Editing a nanobody against a Salinarchaeum protein

The target is a halobacterial output domain-containing protein from Salinarchaeum, and the sequence used may be just one domain of it.

Target sequence: MGDNGATPASVRVVRSLADAQGMDPSELTFRLGDVIDTDALDAMAAHDGNGWELSFEVEDHEVRVVPGEPIVVDGTEYH

Starting nanobody, numbered sequentially along the chain: QVQLQESGGGLVQPGGSLRLSCAASGTTSSDDARGWYRQAPGKERELVASILSPNVLAYAESVEGRFTISRDNVKNTLYLQMNSLKPEDTAMYYCRDIKSDSWGQGTQVTVSS

Structure prediction before any mutation:
């Protein structure tokens, strides 16, 4: 349920990676926090406005995060 | 508790370069996510570049290809190499420890023809 009015960027990344692989998030075998500081990502996405982007790789997938835009996995937007 | 001190700002012509430094002291870790932010007169503070992990970097679209963030873990110092500077880069530049929300006092960069 939308308890705070906005989904953290790290949560959206995990959902997008699961969707890209046709899985539920609970079926993923990696932890995003092993690749990136998810607390810092969430803080930046919540408070540092628009106009920046980052990209990183996890388990052979390229992830791109742009605030205010859908998460992109391997060039495909996920909502 | 982390203390941050910026240096390296100054007056430079368009097209010029500067390197900013941010020395960190106190309780620090090589895994601390850190970034550079800037605030121009009459504008809100904005992210310029950050390091979320050694291989995960973020940049403002306005500085991509011109600015490079890096870190020296031995000296516990964050750097911002600024090339091809433009008048719109004029601002007070701040170093931040993202998770603790600790800020330095800032260093002024002025790009003027």

All structures and binding changes described here are computational predictions, not laboratory observations.

The first trial puts lysine in place of Leu52, in the binder's CDR2 loop. The predicted effect on affinity is strongly detrimental. Leucine rests against the target's Ala40, Leu41 and Met44, a nonpolar stretch of helix. The lysine variant cannot be placed on the target reliably, so its contacts are unknown, but burying a charge on this greasy patch is probably costly.

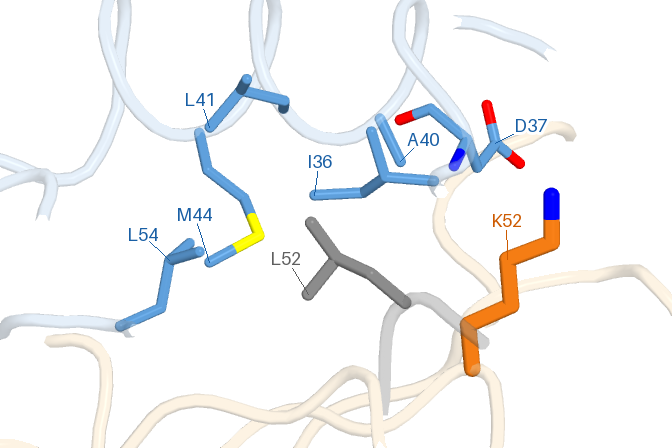
Lysine in place of Leu52, laid onto the earlier pose by the target's Ala40, Leu41 and Met44, with the old side chain gray, the new one orange and the target blue. Here and below, any dashes link polar atoms that lie close in one sampled model; a bond that most other predictions lack is treated as absent in the text.

Incorporating asparagine in place of Lys99, in CDR3, is predicted to boost affinity greatly. Lysine lies along the target's Asp37, Asp39 and Ala40, forming a salt bridge with Asp37. Asparagine stays against Ala40 and hydrogen-bonds to its backbone and to Asp37. A compact, neutral side chain seems to suit this spot better than a long, charged one. The edit joins the parent sequence, the best design so far.

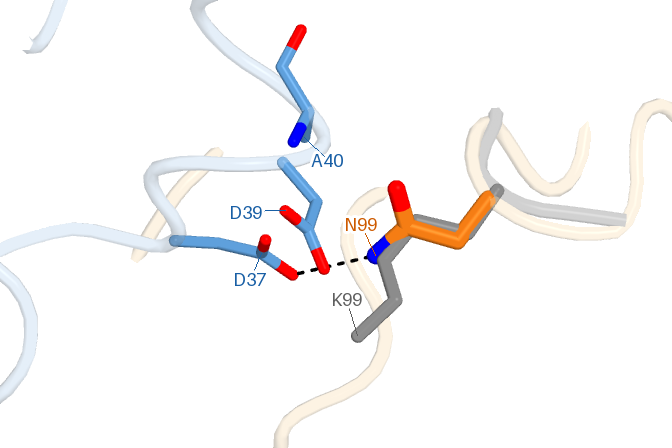
Asparagine in place of Lys99, with the target's Asp37, Asp39 and Ala40.

With proline in place of Ala33, in CDR1, modelled binding is weaker than in the parent sequence. Alanine touches the target's Asp37. Proline also reaches the target's Ala40, but the binder's Asn99 no longer sits snugly against that residue. The ring may be crowding its neighbor.

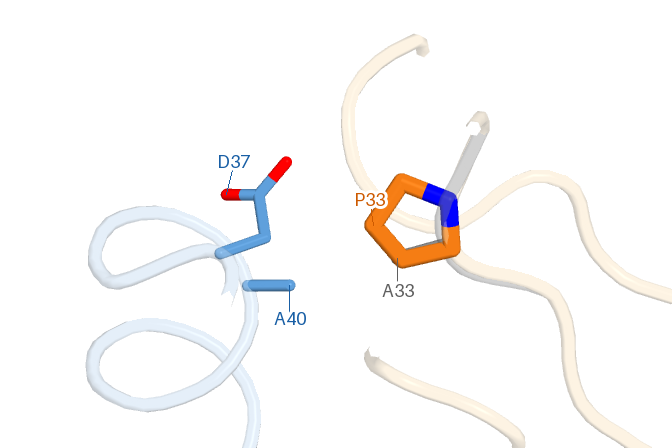
Proline in place of Ala33, with the target's Asp37 and Ala40.

The next trial puts isoleucine in place of Ala33, and the expected effect is severely detrimental. Isoleucine likewise touches the target's Asp37 and Ala40. The binder's Leu52 gains a backbone hydrogen bond with Asp37 but pulls away from the target's Ile36 and Ala40, while Asn99 loses its bond to the Ala40 backbone. Both larger residues disturb nearby contacts, suggesting that position 33 has little room. Alanine stays.

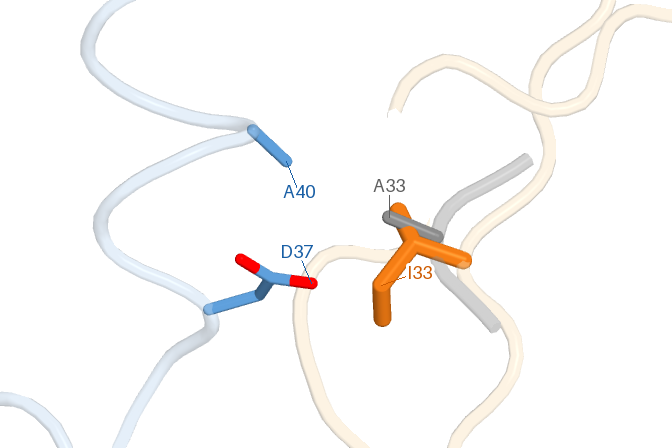
Isoleucine in place of Ala33, with the target's Asp37 and Ala40.

Incorporating arginine in place of Leu52 is predicted to reduce affinity sharply. In the parent sequence, leucine nestles among the target's Ile36, Ala40, Leu41 and Met44. As with lysine, no trustworthy arrangement of the complex emerges. The likely lesson is that this patch rejects long, charged side chains, even though the target is acidic overall.

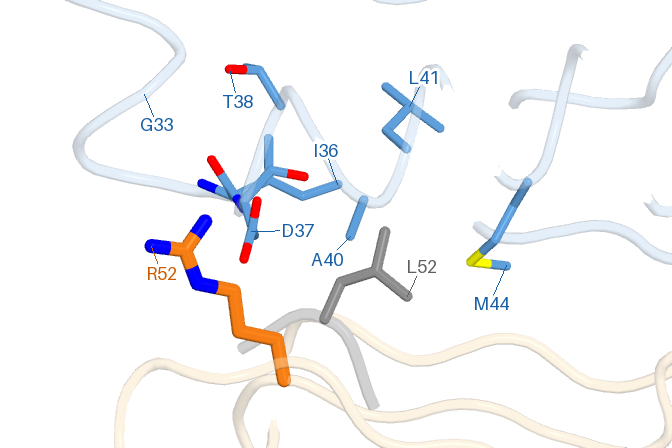
Arginine in place of Leu52, laid onto the earlier pose near the target's Ile36, Ala40, Leu41 and Met44.

In the variant with phenylalanine in place of Leu57, in CDR2, computed binding is stronger than in the parent sequence. Either side chain only grazes the target's strand at Glu53, Leu54 and Ser55, so direct contacts do not explain the gain. Elsewhere, the binder's Leu52 forms a backbone hydrogen bond with the target's Asp37, and the binder's Glu61 settles against the target's Gly51. The edit is carried forward.

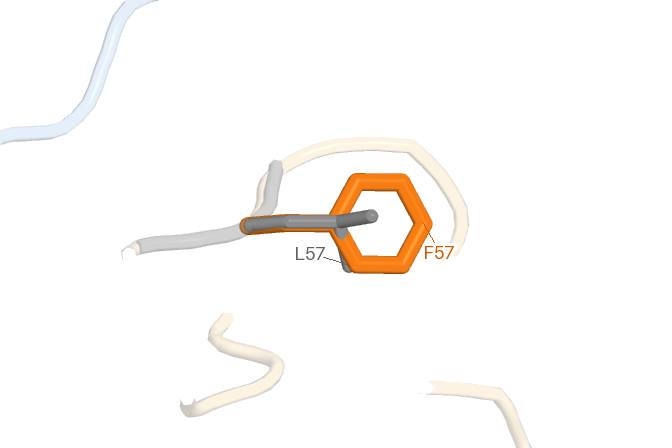
Phenylalanine in place of Leu57, with no target residue close enough to draw.

For arginine in place of Asn99, the predicted effect on affinity is detrimental. Arginine forms salt bridges with the target's Asp37 and Asp39, but gives up asparagine's hydrogen bonds and its contact with the target's Ala40. The binder's Leu52 and Val56 both pick up the target's Leu54, to no net benefit. Exposed salt bridges often repay little of the cost of shedding water and fixing a flexible chain, which could explain why lysine and arginine both trail asparagine.

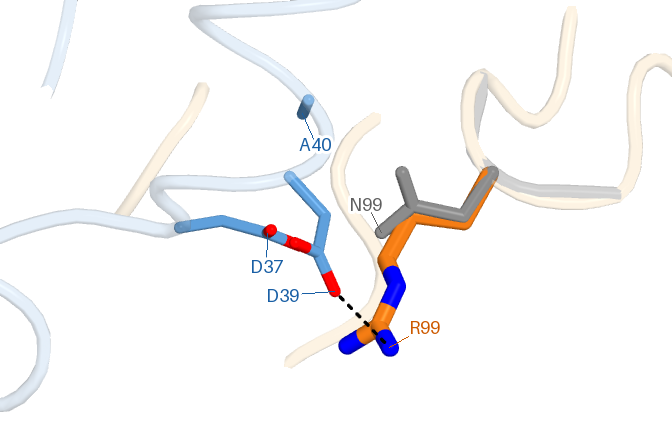
Arginine in place of Asn99, with the target's Asp37, Asp39 and Ala40.

Incorporating serine in place of Phe57 is not expected to alter affinity appreciably. Phenylalanine brushes the target's Glu53, Leu54 and Ser55, and serine skims only Leu54, which the binder's Val56 now contacts. The aromatic ring appears dispensable, but without a gain the parent sequence keeps it.

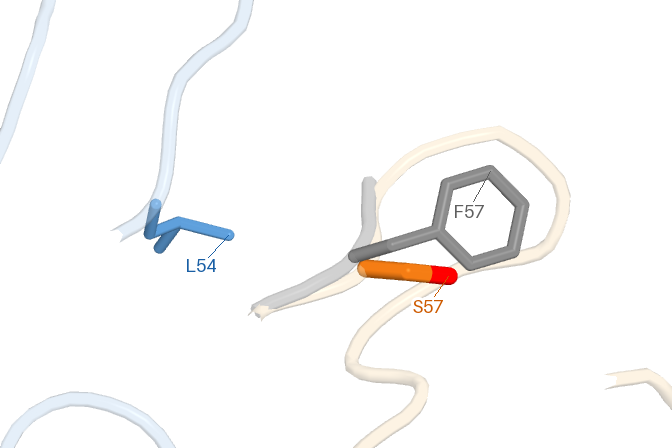
Serine in place of Phe57, with the target's Leu54.

With lysine in place of Tyr59, in CDR2, modelled binding is about as strong as in the parent sequence. Both residues make the same backbone-to-backbone hydrogen bond with the target's Glu53, and the binder's Leu47 gains contact with the target's Met44. Lysine forms no salt bridge with the glutamate, so this position seems to work through its main chain. Tyrosine is retained.

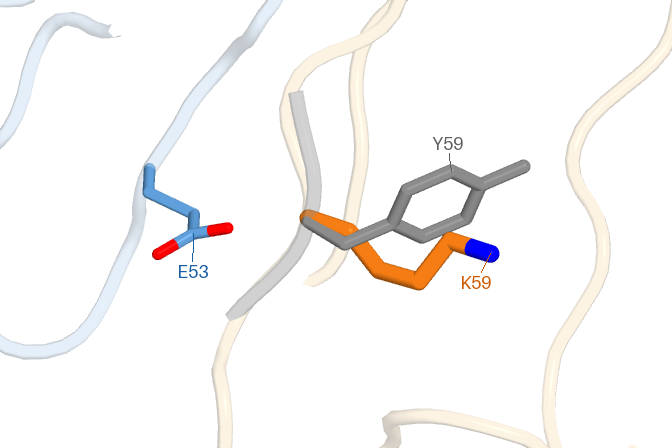
Lysine in place of Tyr59, with the target's Glu53.

The next trial puts alanine in place of Val56, also in CDR2. The predicted effect is beneficial. Alanine keeps valine's contacts with the target's Ile36 and Phe56. Around it, the binder's Leu52 reaches the target's Leu54, Ser53 meets the target's Ile36, and Phe57 forms a backbone hydrogen bond with the target's Ser55. The binder's Ala58 leaves the target's Trp52, and its Glu61 is no longer near the like-charged Glu53 of the target. The smaller side chain plausibly lets the loop seat more closely, and it enters the parent sequence.

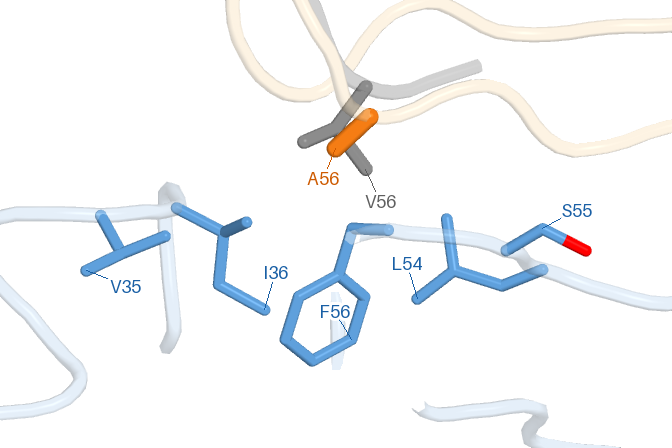
Alanine in place of Val56, with the target's Val35, Ile36, Leu54, Ser55 and Phe56.

Incorporating isoleucine in place of Leu52 is predicted to leave affinity about the same. Isoleucine still touches the target's Ala40, Leu41 and Leu54, trading Met44 for Ile36. The backbone bond to the target's Asp37 disappears, as does the contact between Asp37 and the binder's Ala33. Given the lysine and arginine results, nonpolar character seems to matter more here than exact shape. Leucine remains.

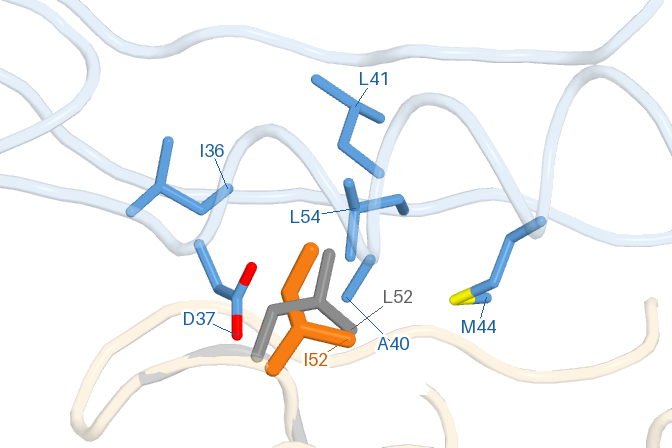
Isoleucine in place of Leu52, with the target's Ile36, Asp37, Ala40, Leu41, Met44 and Leu54.

In the variant with arginine in place of Ser50, in CDR2, computed binding is far weaker than in the parent sequence. Serine tucks against the target's Met44. Arginine extends to the target's Ala40 as well, while the binder's Ile98 loses both residues and its Ala33 loses the target's Asp37. A bulky, charged group appears to displace a well-suited nonpolar one from the helix.

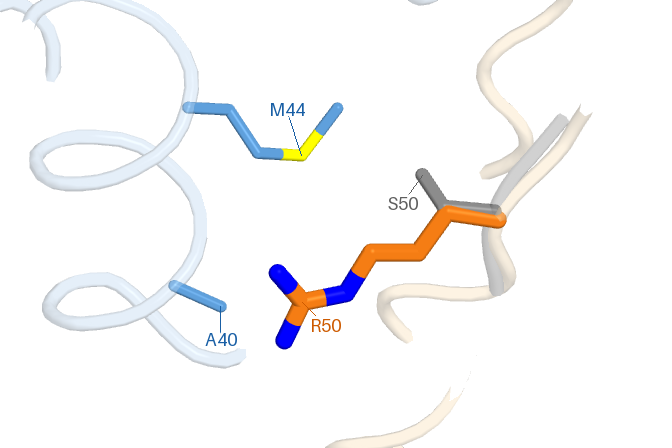
Arginine in place of Ser50, with the target's Ala40 and Met44.

For glycine in place of Ser53, in CDR2, little or no effect on affinity is expected. Serine hydrogen-bonds to the backbone of the target's Val35 and leans on its Ile36, whereas glycine only comes near Val35. Those serine contacts apparently contribute little on balance, though the parent sequence goes unchanged.

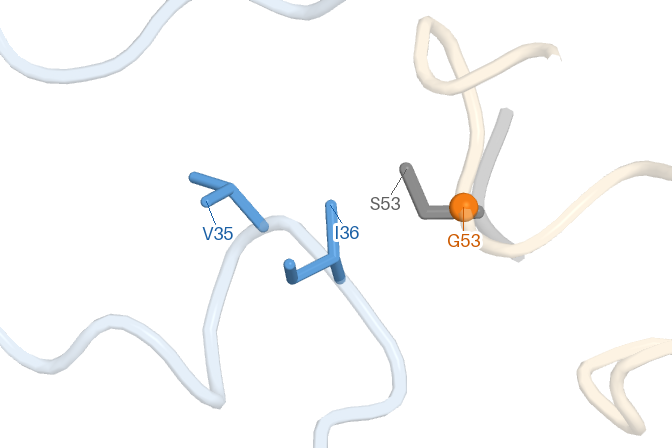
Glycine in place of Ser53, with the target's Val35 and Ile36.

Incorporating serine in place of Asn55, in the same loop, is not predicted to change affinity much. Both residues have only glancing contact with the target's Ser55 and Phe56. Exchanging small polar side chains at the fringe of the interface presumably offers little to gain or lose, and asparagine stays.

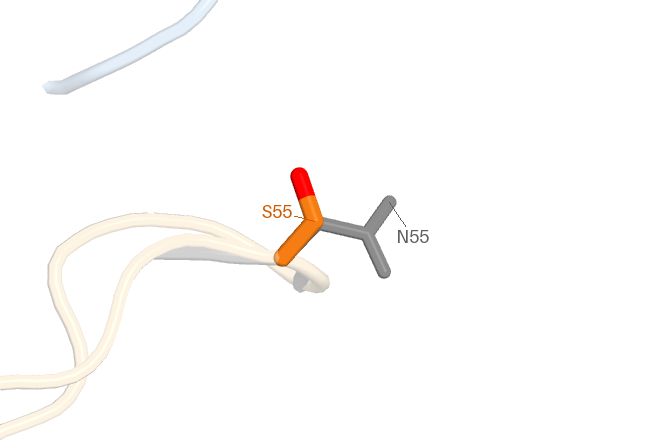
Serine in place of Asn55, with no target residue close enough to draw.

With leucine in place of Asn99, modelled binding is about as strong as in the parent sequence. Leucine rests against the target's Asp39 and Ala40, without asparagine's hydrogen bonds to Asp37 and the Ala40 backbone. Those bonds therefore seem replaceable. What asparagine and leucine share, unlike lysine and arginine, is moderate length and no charge. Asparagine is kept.

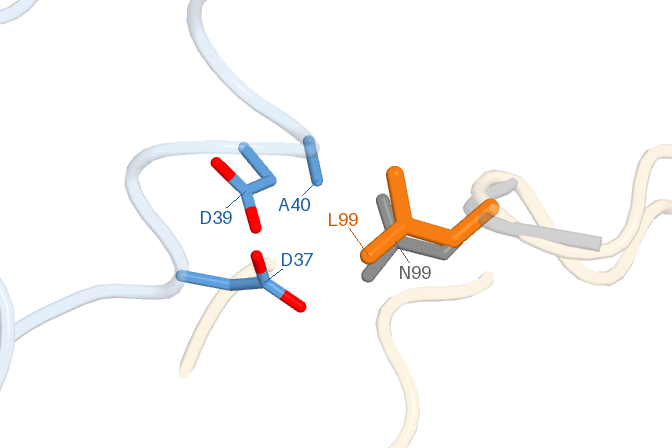
Leucine in place of Asn99, with the target's Asp37, Asp39 and Ala40.

Another trial puts lysine in place of Ser50, with a strongly detrimental predicted effect. Lysine keeps the contact with the target's Met44 and forms a salt bridge with its Asp48, but the binder's Arg96 loses its own bridge to that aspartate. The binder's Ile98 again parts from Met44, and new contacts from its Leu47, Leu52 and Ala58 do not compensate. As with arginine, a long, positive side chain seems to push established partners aside.

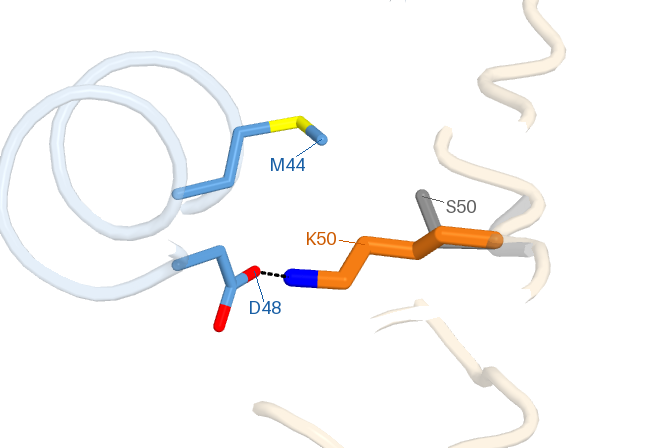
Lysine in place of Ser50, with the target's Met44 and Asp48.

Incorporating leucine in place of Phe57 is expected to leave affinity essentially unchanged. This restores the starting residue, and the backbone hydrogen bond with the target's Ser55 persists. With alanine at binder position 56, phenylalanine's earlier advantage is no longer evident, which suggests it was indirect and depended on context. The parent sequence stands.

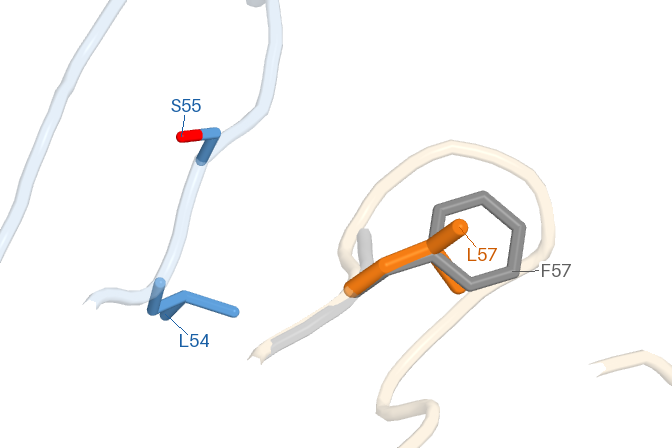
Leucine in place of Phe57, with the target's Leu54 and Ser55.

The best design overall carries asparagine in place of Lys99, phenylalanine in place of Leu57 and alanine in place of Val56. It is predicted to bind far better than the starting nanobody, with a confidently modelled interface.

Final sequence: QVQLQESGGGLVQPGGSLRLSCAASGTTSSDDARGWYRQAPGKERELVASILSPNAFAYAESVEGRFTISRDNVKNTLYLQMNSLKPEDTAMYYCRDINSDSWGQGTQVTVSS

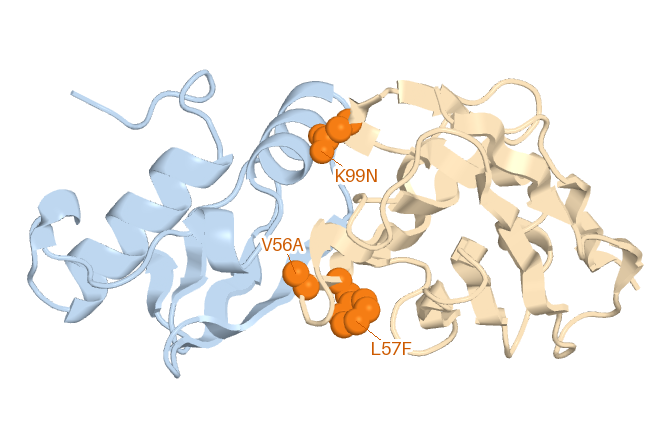
The whole final complex, with the target pale blue, the binder pale orange and the side chains that differ from the start as orange spheres.

The predictions favor a binder that covers the target's nonpolar patch around Ala40, Leu41, Met44 and Leu54, with leucine or isoleucine at binder position 52. They favor small residues nearby: alanine at 33, serine at 50 and alanine at 56. At position 99, beside the target's Asp37 and Ala40, they prefer a neutral, medium-sized side chain such as asparagine or leucine.

Binder positions 57, 59 and 61 hold the target's Ser55, Glu53 and Gly51 through backbone hydrogen bonds, and the side chains tried at 53, 55, 57 and 59 are largely interchangeable. The binder's Ile98 covers the target's Ala40 and Met44, its Tyr37 and Arg96 engage the target's Asp48, and its Leu47 meets the target's Trp52, although no edit tests these directly.

The predictions argue against extra bulk at binder position 33 and against lysine or arginine at 50, 52 and 99. Acidic as this target is, they favor an uncrowded, uncharged fit at these positions over added salt bridges.